Side-chain replacements in a minibinder against an AraC/XylS-type domain

Target, an HTH araC/xylS-type domain-containing protein from the PVC group: MYYARRLIQGNKMKNILNVEYEKPDRMEAGNHTREPGLGGMGQHAAVLAQLVEHLRNNPAHFFTRDDLAEKADMSPAHFSRACKSVLGLSPRQLMAGVKKNHACNLLRRPQLSVKQVSVECGFDSQNHFSAWFKNQTGQSPSAFRKSVSELMNQ

Starting minibinder, 93 residues: GEEEEEEEEEEEEEEEIEKEIESIYVEFKIDFLILQAKLQKIFKELKRARKSGNKSKMRRVLREAKRVYEEMEKAFRNFVKELERILEERERR

Modelled complex:
């Protein structure tokens, strides 16, 4: 209890609230009034959203930073800065995060085995998937599934 | 000793919880980015509909905007629900 409350009260929760509070104004302003040559956050956010959609449509593929930078028409260094600026994530964290979200969605389906989920996420071994998933989420796939199942039965 | 092992075990458990919270925060940020892009698209369509004077299209665009705001509300509720799940799991150890 105290540990989770401490983490929630930290900078992560404040960043979430700040982003939500400013999104409508920033999105409209970035859409119309910003000079394209200077790029603002709204243009980078739109490009990153398209990349996230591309990642979500290809959940089994392991992209590189260079793949995404090229698709965004940015240098790799510029792309890394854009990811940090908009999301606070490195390109690697972004790619892993999208794949992790896909894995979590599949794990909520009790009819899919952990092995089937690993294949859908592009892993050649359930053991590799499980280690990767725990590294990303703090829980094994089986522990995550059990936790979600218990919450849904409440 | 036993105290050192208990402190190390508590630090490992705290690190795992931090990863869980960071993971759901990342999930929320990615979902919100998608919703932001939908709003930008809606505002572009609103400008087009205003220019054309098409009242029917204006109503459709406004309904779409309402759906996106409802999706944003759901994203916040899901984020809170995931945090509650982490807290309940930790209490059971």
């Amino acid at each position: 209890m105290y540990y989770a409350r401490r983490l929630i009260q930290g900078n992560k929760m404040k960043n979430i609230l700040n982003v939500e509070y400013e999104k409508p104004d920033r999105m409209e302003a970035g859409n119309h009034t910003r000079e394209p040559g200077l790029g603002g956050m709204g243009q980078h956010a739109a490009v990153l959203a398209q990349l996230v959609e591309h990642l979500r449509n290809n959940p089994a593929h392991f992209f590189t930073r260079d793949d995404l930078a090229e698709k965004a028409d940015m240098s790799p260094a510029h792309f890394s800065r854009a990811c940090k600026s908009v999301l606070g994530l490195s390109p690697r964290q972004l790619m892993a995060g999208v794949k992790k979200n896909h894995a979590c969605n599949l794990l909520r389906r009790p009819q899919l085995s952990v092995k089937q989920v690993s294949v859908e996420c592009g892993f050649d071994s359930q053991n590799h998937f499980s280690a990767w998933f725990k590294n990303q989420t703090g829980q094994s796939p089986s522990a995550f599934r059990k936790s979600v199942s218990e919450l849904m039965n409440q | 000793g036993e105290e050192e092992e208990e402190e190390e075990e508590e630090e490992e458990e705290e690190e795992e919880i931090e990863k869980e919270i960071e993971s759901i925060y990342v999930e929320f940020k990615i979902d919100f980015l998608i919703l932001q892009a939908k709003l930008q698209k809606i505002f572009k369509e609103l400008k087009r509909a205003r220019k054309s004077g098409n009242k029917s299209k204006m109503r459709r665009v406004l309904r779409e905007a309402k759906r996106v705001y409802e999706e944003m509300e759901k994203a916040f509720r899901n984020f809170v629900k995931e945090l509650e799940r982490i807290l309940e799991e930790r209490e059971r150890r």

The binder's first helix lies across a largely nonpolar patch of the target that includes Ala49, Val52, Leu87, Leu94 and Val98. Its second helix reaches target Ser147 and Leu151. All structures and binding effects described here come from prediction, not laboratory measurement. Each candidate is compared with the parent, the best design up to that point.

1. E27S ranks better than the starting design and becomes the parent. In the binder's first helix, Glu27 forms a salt bridge with target Lys100 and rests against Asn101. Serine gives up the bridge and hydrogen-bonds to Asn101 as the pose shifts, suggesting that a short polar side chain fits here more comfortably.

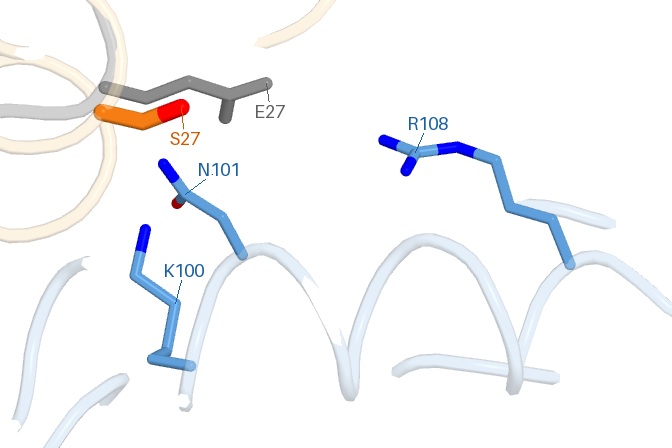
E27S beside target Lys100, Asn101 and Arg108, with the old side chain gray, the new one orange and target residues blue. Dashes in these pictures mark polar contacts in a single prediction; the text follows the consensus of the predictions, so the two can differ.

2. D31S+R85N+E88Y+E89D weakens predicted binding and is dropped. Binder Ser31 lacks the aspartate's salt bridge to target Arg56. In the second helix, the shorter Asn85 and Asp89 lose their hydrogen bonds to target Gln139 and Ser147, while Tyr88 finds no stable partner. The pose moves, and no single replacement can be blamed.

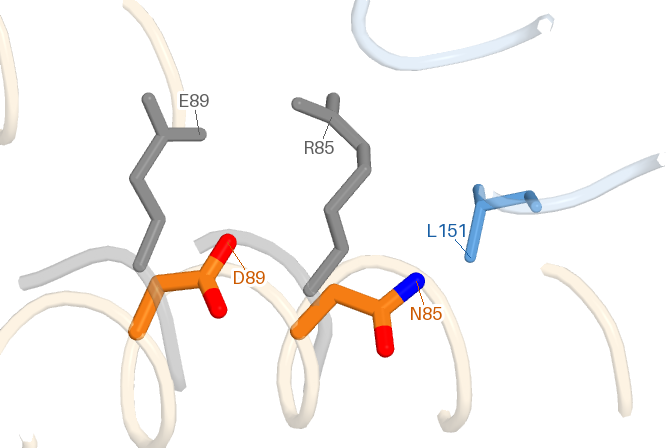
R85N and E89D near target Leu151, with the old binder overlaid on the new pose.

3. K44S+R93N leaves the ranking essentially unchanged, so the parent stays. Binder position 44 has no lasting target contact with either side chain, and the terminal Arg93 only grazes target Gln139, so little is lost.

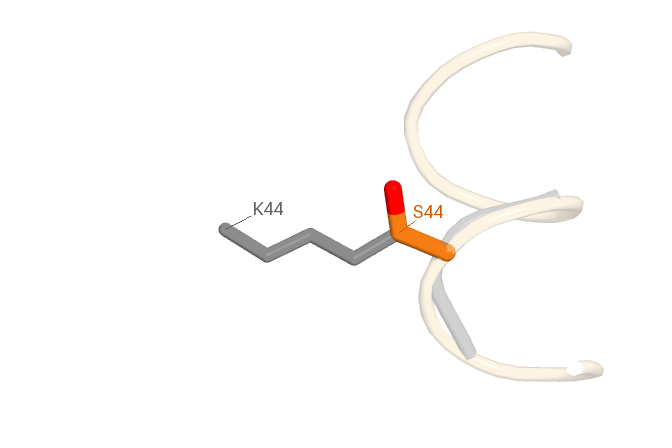
K44S with the old binder overlaid on the new pose and no target residue near enough to draw.

4. K19L+D31S+K47F+R92K ranks worse and is set aside. Binder Leu19 still touches target Gly138 but cannot make the lysine's hydrogen bond to Asn135. Salt bridges from binder positions 31 and 92 to target Arg56 and Glu150 also disappear. Together these polar losses may outweigh the new contact of Phe47 with target Pro24.

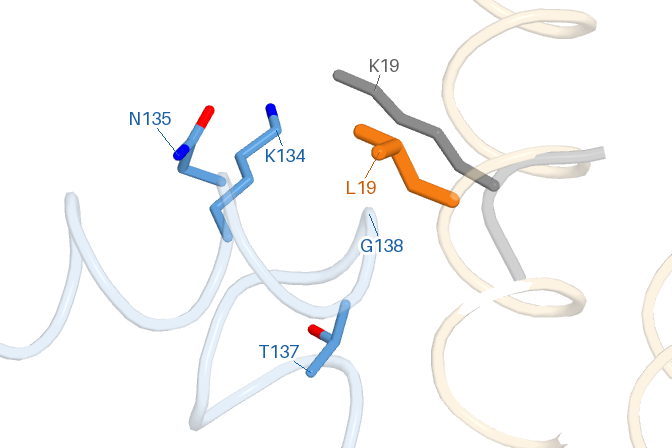
K19L beside target Lys134, Asn135, Thr137 and Gly138.

5. With L33M+Q36P, predicted binding is far weaker, and the parent is retained. Binder Leu33 sits among target Ala45, Leu48, Ala49 and Leu87, whereas methionine only brushes Val86 and Leu87 in a shifted pose. Proline at 36 has no steady contact but probably disturbs the first helix, since it lacks a backbone amide hydrogen. Either could be responsible.

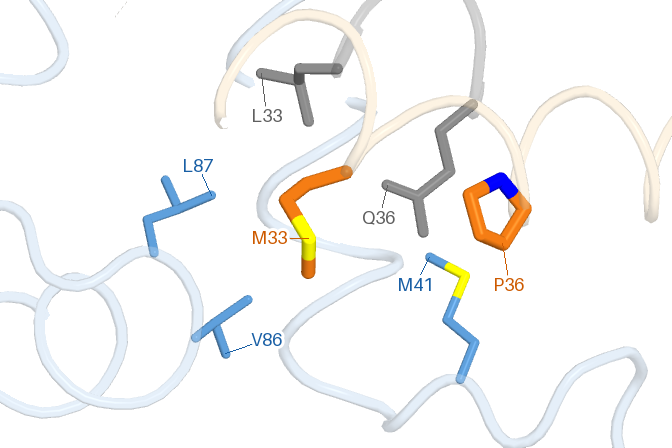
L33M and Q36P near target Met41, Val86 and Leu87, with the old binder overlaid on the new pose.

6. S27H+I30Q+K47H+E82H ranks far worse and is discarded. The model cannot place this binder reliably, so its contacts are unknown. In the parent, Ser27 hydrogen-bonds to target Asn101, Glu82 pairs with Arg108, and Ile30 nestles against Val52, Leu94, Gly97 and Val98. Disturbing these together plausibly unsettles the interface.

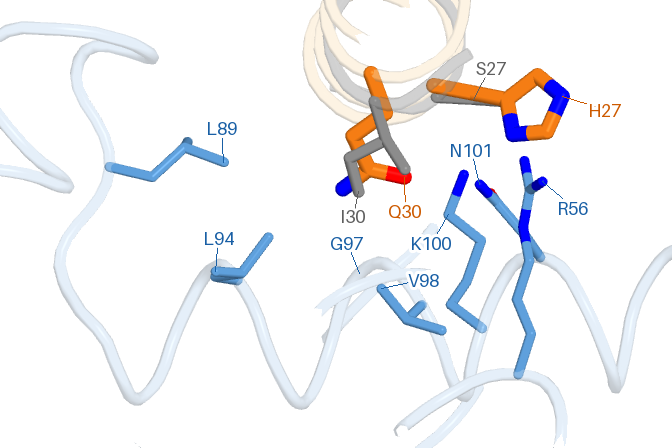
I30Q and S27H overlaid on the earlier pose, near target Leu94, Gly97, Val98, Lys100 and Asn101.

7. E20Q+R85F strengthens predicted binding, giving a new parent. Binder Gln20 keeps the glutamate's contacts with target Gly138 and Gln139 and makes a backbone-to-backbone hydrogen bond with Thr137. Phe85 trades the arginine's hydrogen bonds for packing against target Ser147, Glu150 and Leu151. The pose shifts and binder Glu89 and Arg92 lose polar contacts too. Nonpolar packing may compensate, but the replacements are not tested separately.

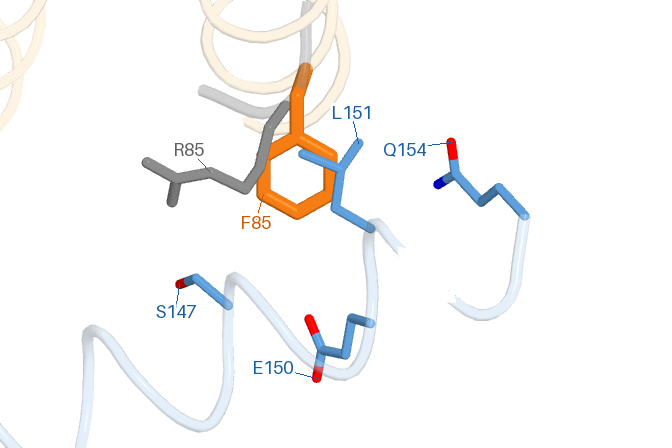
R85F beside target Ser147, Glu150, Leu151 and Gln154, with the old binder overlaid on the new pose.

8. F76H ranks better and is carried forward. Phe76, in the binder's second helix, has no stable target contact, and histidine merely skims target Leu17, which hardly explains the gain. The benefit may be indirect: in the shifted pose, binder Phe32 and Tyr69 meet target Tyr21, and Phe43 meets Pro36.

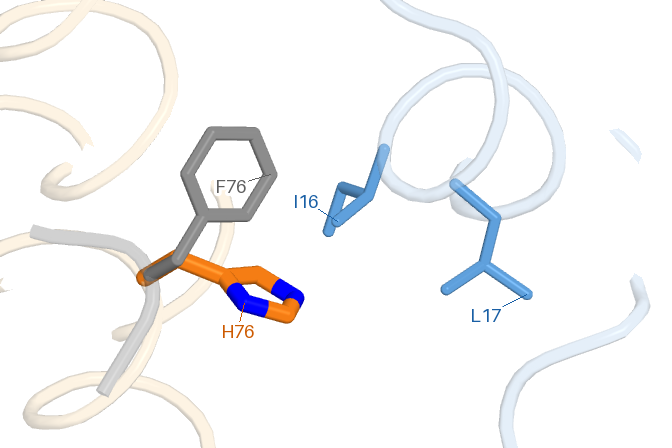
F76H near target Ile16 and Leu17, with the old binder overlaid on the new pose.

9. I30Q alone makes predicted binding far weaker, so isoleucine stays. Binder Gln30 touches target Leu94 and hydrogen-bonds to its backbone, but loses Val52, Gly97 and Val98. One hydrogen bond apparently cannot repay the loss of packing in this nonpolar pocket. The same replacement may account for much of candidate 6's decline.

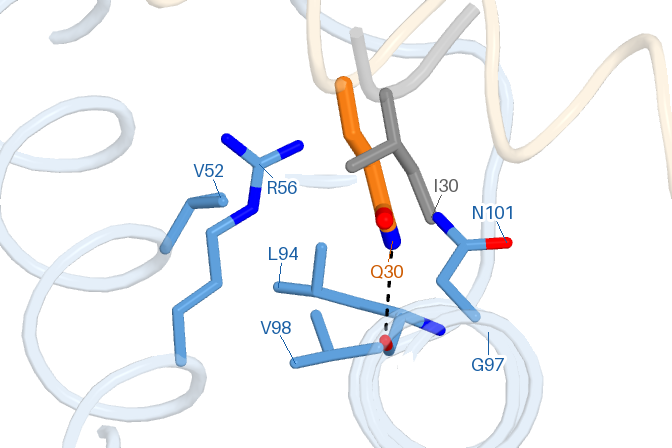
I30Q among target Val52, Leu94, Gly97 and Val98.

10. K47W makes no clear difference to the ranking and is not adopted. Binder Lys47 has no persistent partner, while tryptophan lies along the target loop from Arg34 to Pro36 and hydrogen-bonds to the Arg34 backbone. Binder Phe43 meanwhile leaves target Pro36 for Glu22, so the two rings may compete for one surface.

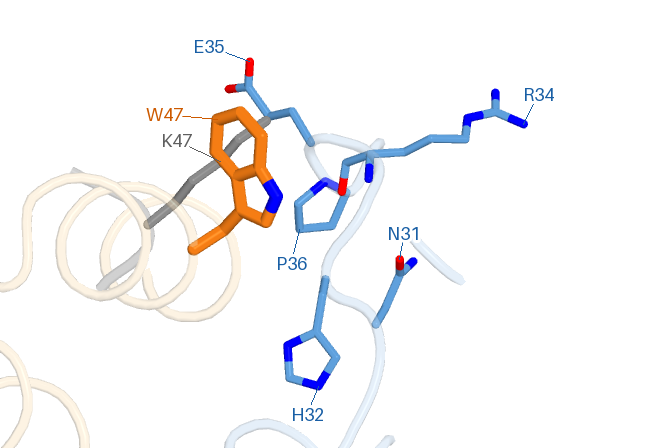
K47W beside target His32, Arg34, Glu35 and Pro36.

11. I34L ranks level with the parent, which is kept. Leucine preserves this first-helix position's contacts with target Ala49, Val52 and Glu53 and adds Arg56. However, binder Ile30 loses Val52, and Asp31 loses its salt bridge to Arg56, suggesting an even exchange.

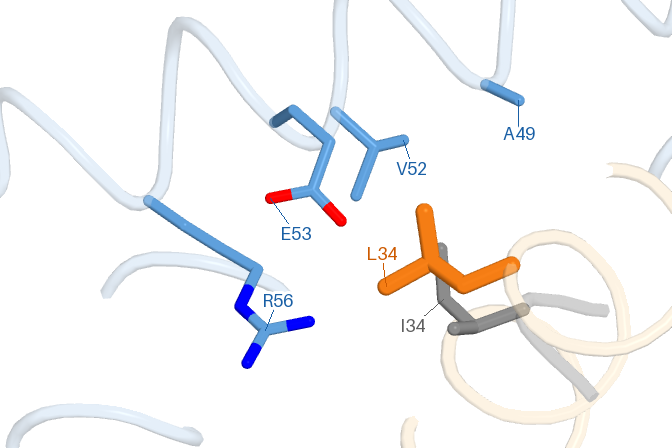
I34L against target Ala49, Val52, Glu53 and Arg56.

12. For Q20T+Q36Y+H76W+L87F, predicted binding is about the same, and none is kept. Binder Thr20 retains the backbone bond to target Thr137, and Phe87 meets Ala4 as leucine does. Tyr36 contacts target Leu17 instead of Leu38, while Trp76 reaches Met13 and Ile16. Binder Tyr25 and Phe79 lose those last two partners, so the larger rings seem mainly to redistribute packing.

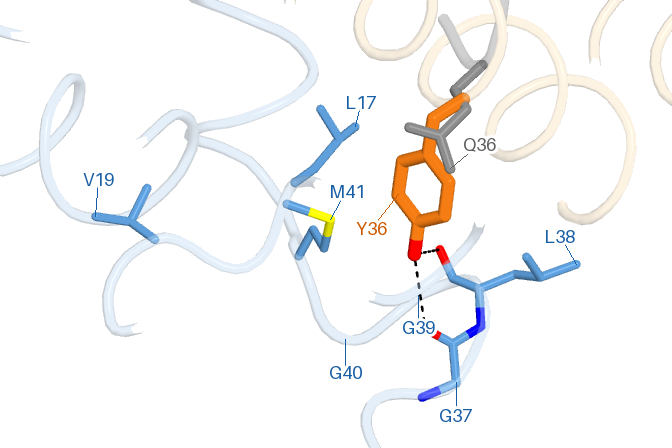
Q36Y near target Leu17, Val19 and the stretch from Gly37 to Met41.

13. K19E+L39I+Y69I+E84D ranks far worse and goes no further. Binder Glu19 loses the hydrogen bond to target Asn135, and Ile69 loses the tyrosine's contacts with Tyr21 and Lys23. Positions 39 and 84 lack steady contacts before and after. The pose shifts and other packing on target Met13, Tyr21 and Pro36 vanishes, but the cause is not isolated.

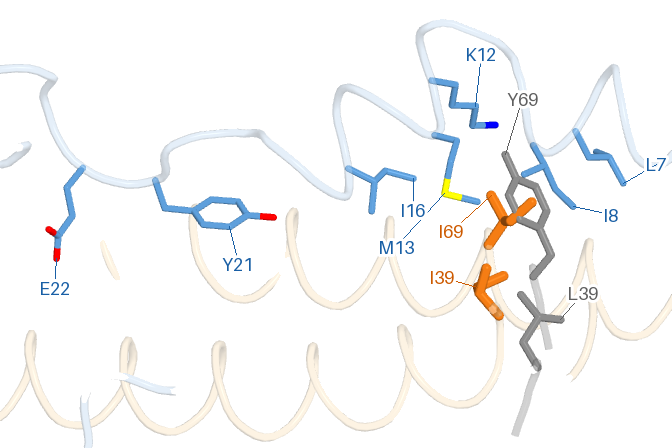
Y69I and L39I with target Met13, Ile16, Tyr21 and Glu22 among the residues drawn.

14. Q36V+F43N+K47W+Y69Q gives stronger predicted binding and replaces the parent. Binder Val36 packs against target Tyr21 instead of Leu38, and Gln69 moves from Tyr21 and Lys23 to Pro24. Asn43 keeps contact with target Met27 and Pro36 and adds Glu22. Trp47 now hydrogen-bonds to the backbone of both target His32 and Arg34. Because K47W alone is neutral, the gain needs at least one of the others; perhaps the smaller Asn43 makes room for the indole.

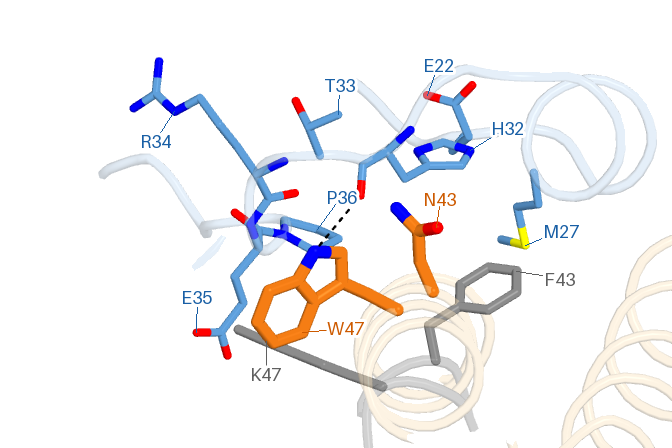
F43N and K47W beside target Glu22, Met27 and the loop from His32 to Pro36.

15. A75L has no appreciable effect on rank, and alanine is retained. Neither side chain at this second-helix position of the binder holds a contact with the target, so the extra bulk presumably has nothing to pack against there.

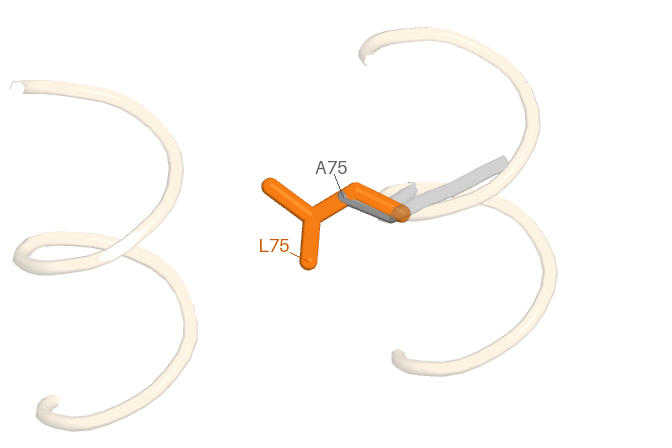
A75L, with no target residue near enough to draw.

16. F32M+I34L leaves predicted binding much as it is and is not taken up. Binder Met32 keeps the phenylalanine's contacts with target Met13, Ile16 and Leu17 but loses Asn15 and Tyr21. Leu34 again reaches target Arg56 while the Asp31 salt bridge breaks. Both swaps preserve hydrophobic character, which may be why they are tolerated.

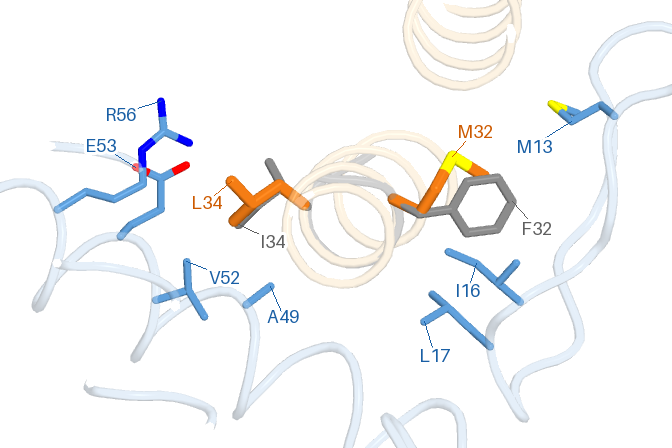
F32M and I34L with target Met13, Ile16, Leu17, Ala49, Val52, Glu53 and Arg56.

The best design is candidate 14, carrying E20Q+E27S+Q36V+F43N+K47W+Y69Q+F76H+R85F. It ranks far better than the start, and its interface is predicted with confidence.

Final sequence: GEEEEEEEEEEEEEEEIEKQIESIYVSFKIDFLILVAKLQKINKELWRARKSGNKSKMRRVLREAKRVQEEMEKAHRNFVKELEFILEERERR

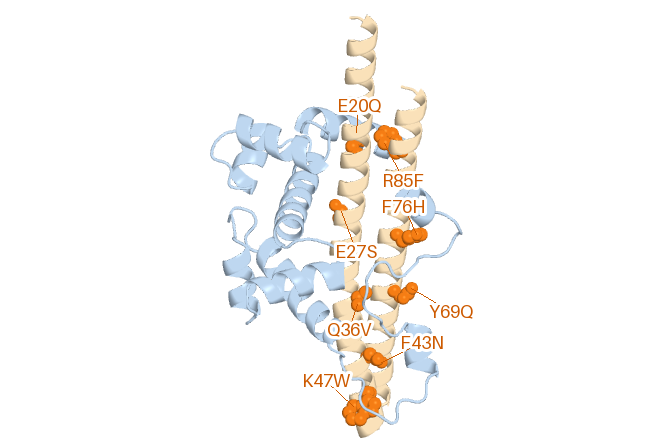
The final complex, with the target pale blue, the binder pale orange and side chains that differ from the start as orange spheres.

The predictions favor a hydrophobic core on the binder's first helix. Ile30, against target Val52, Leu94 and Val98, has the clearest support. Leu33 packs beside it, while position 34 accepts isoleucine or leucine and position 32 phenylalanine or methionine. Around this core, the model prefers a small hydrogen-bonding residue at 27, facing target Asn101, and histidine over phenylalanine at 76.

Supported only in combination are Gln20 near target Thr137, Phe85 on Leu151, and Trp47 along the His32 to Pro36 loop together with Val36, Asn43 and Gln69. Binder Lys19 seems worth keeping for its bond to target Asn135, although it is never replaced alone.

The results argue against glutamine at 30 and, less directly, against proline within the first helix or removing several polar contacts at once. Extra bulk offers no predicted gain where it misses the target or merely displaces a neighbor's packing.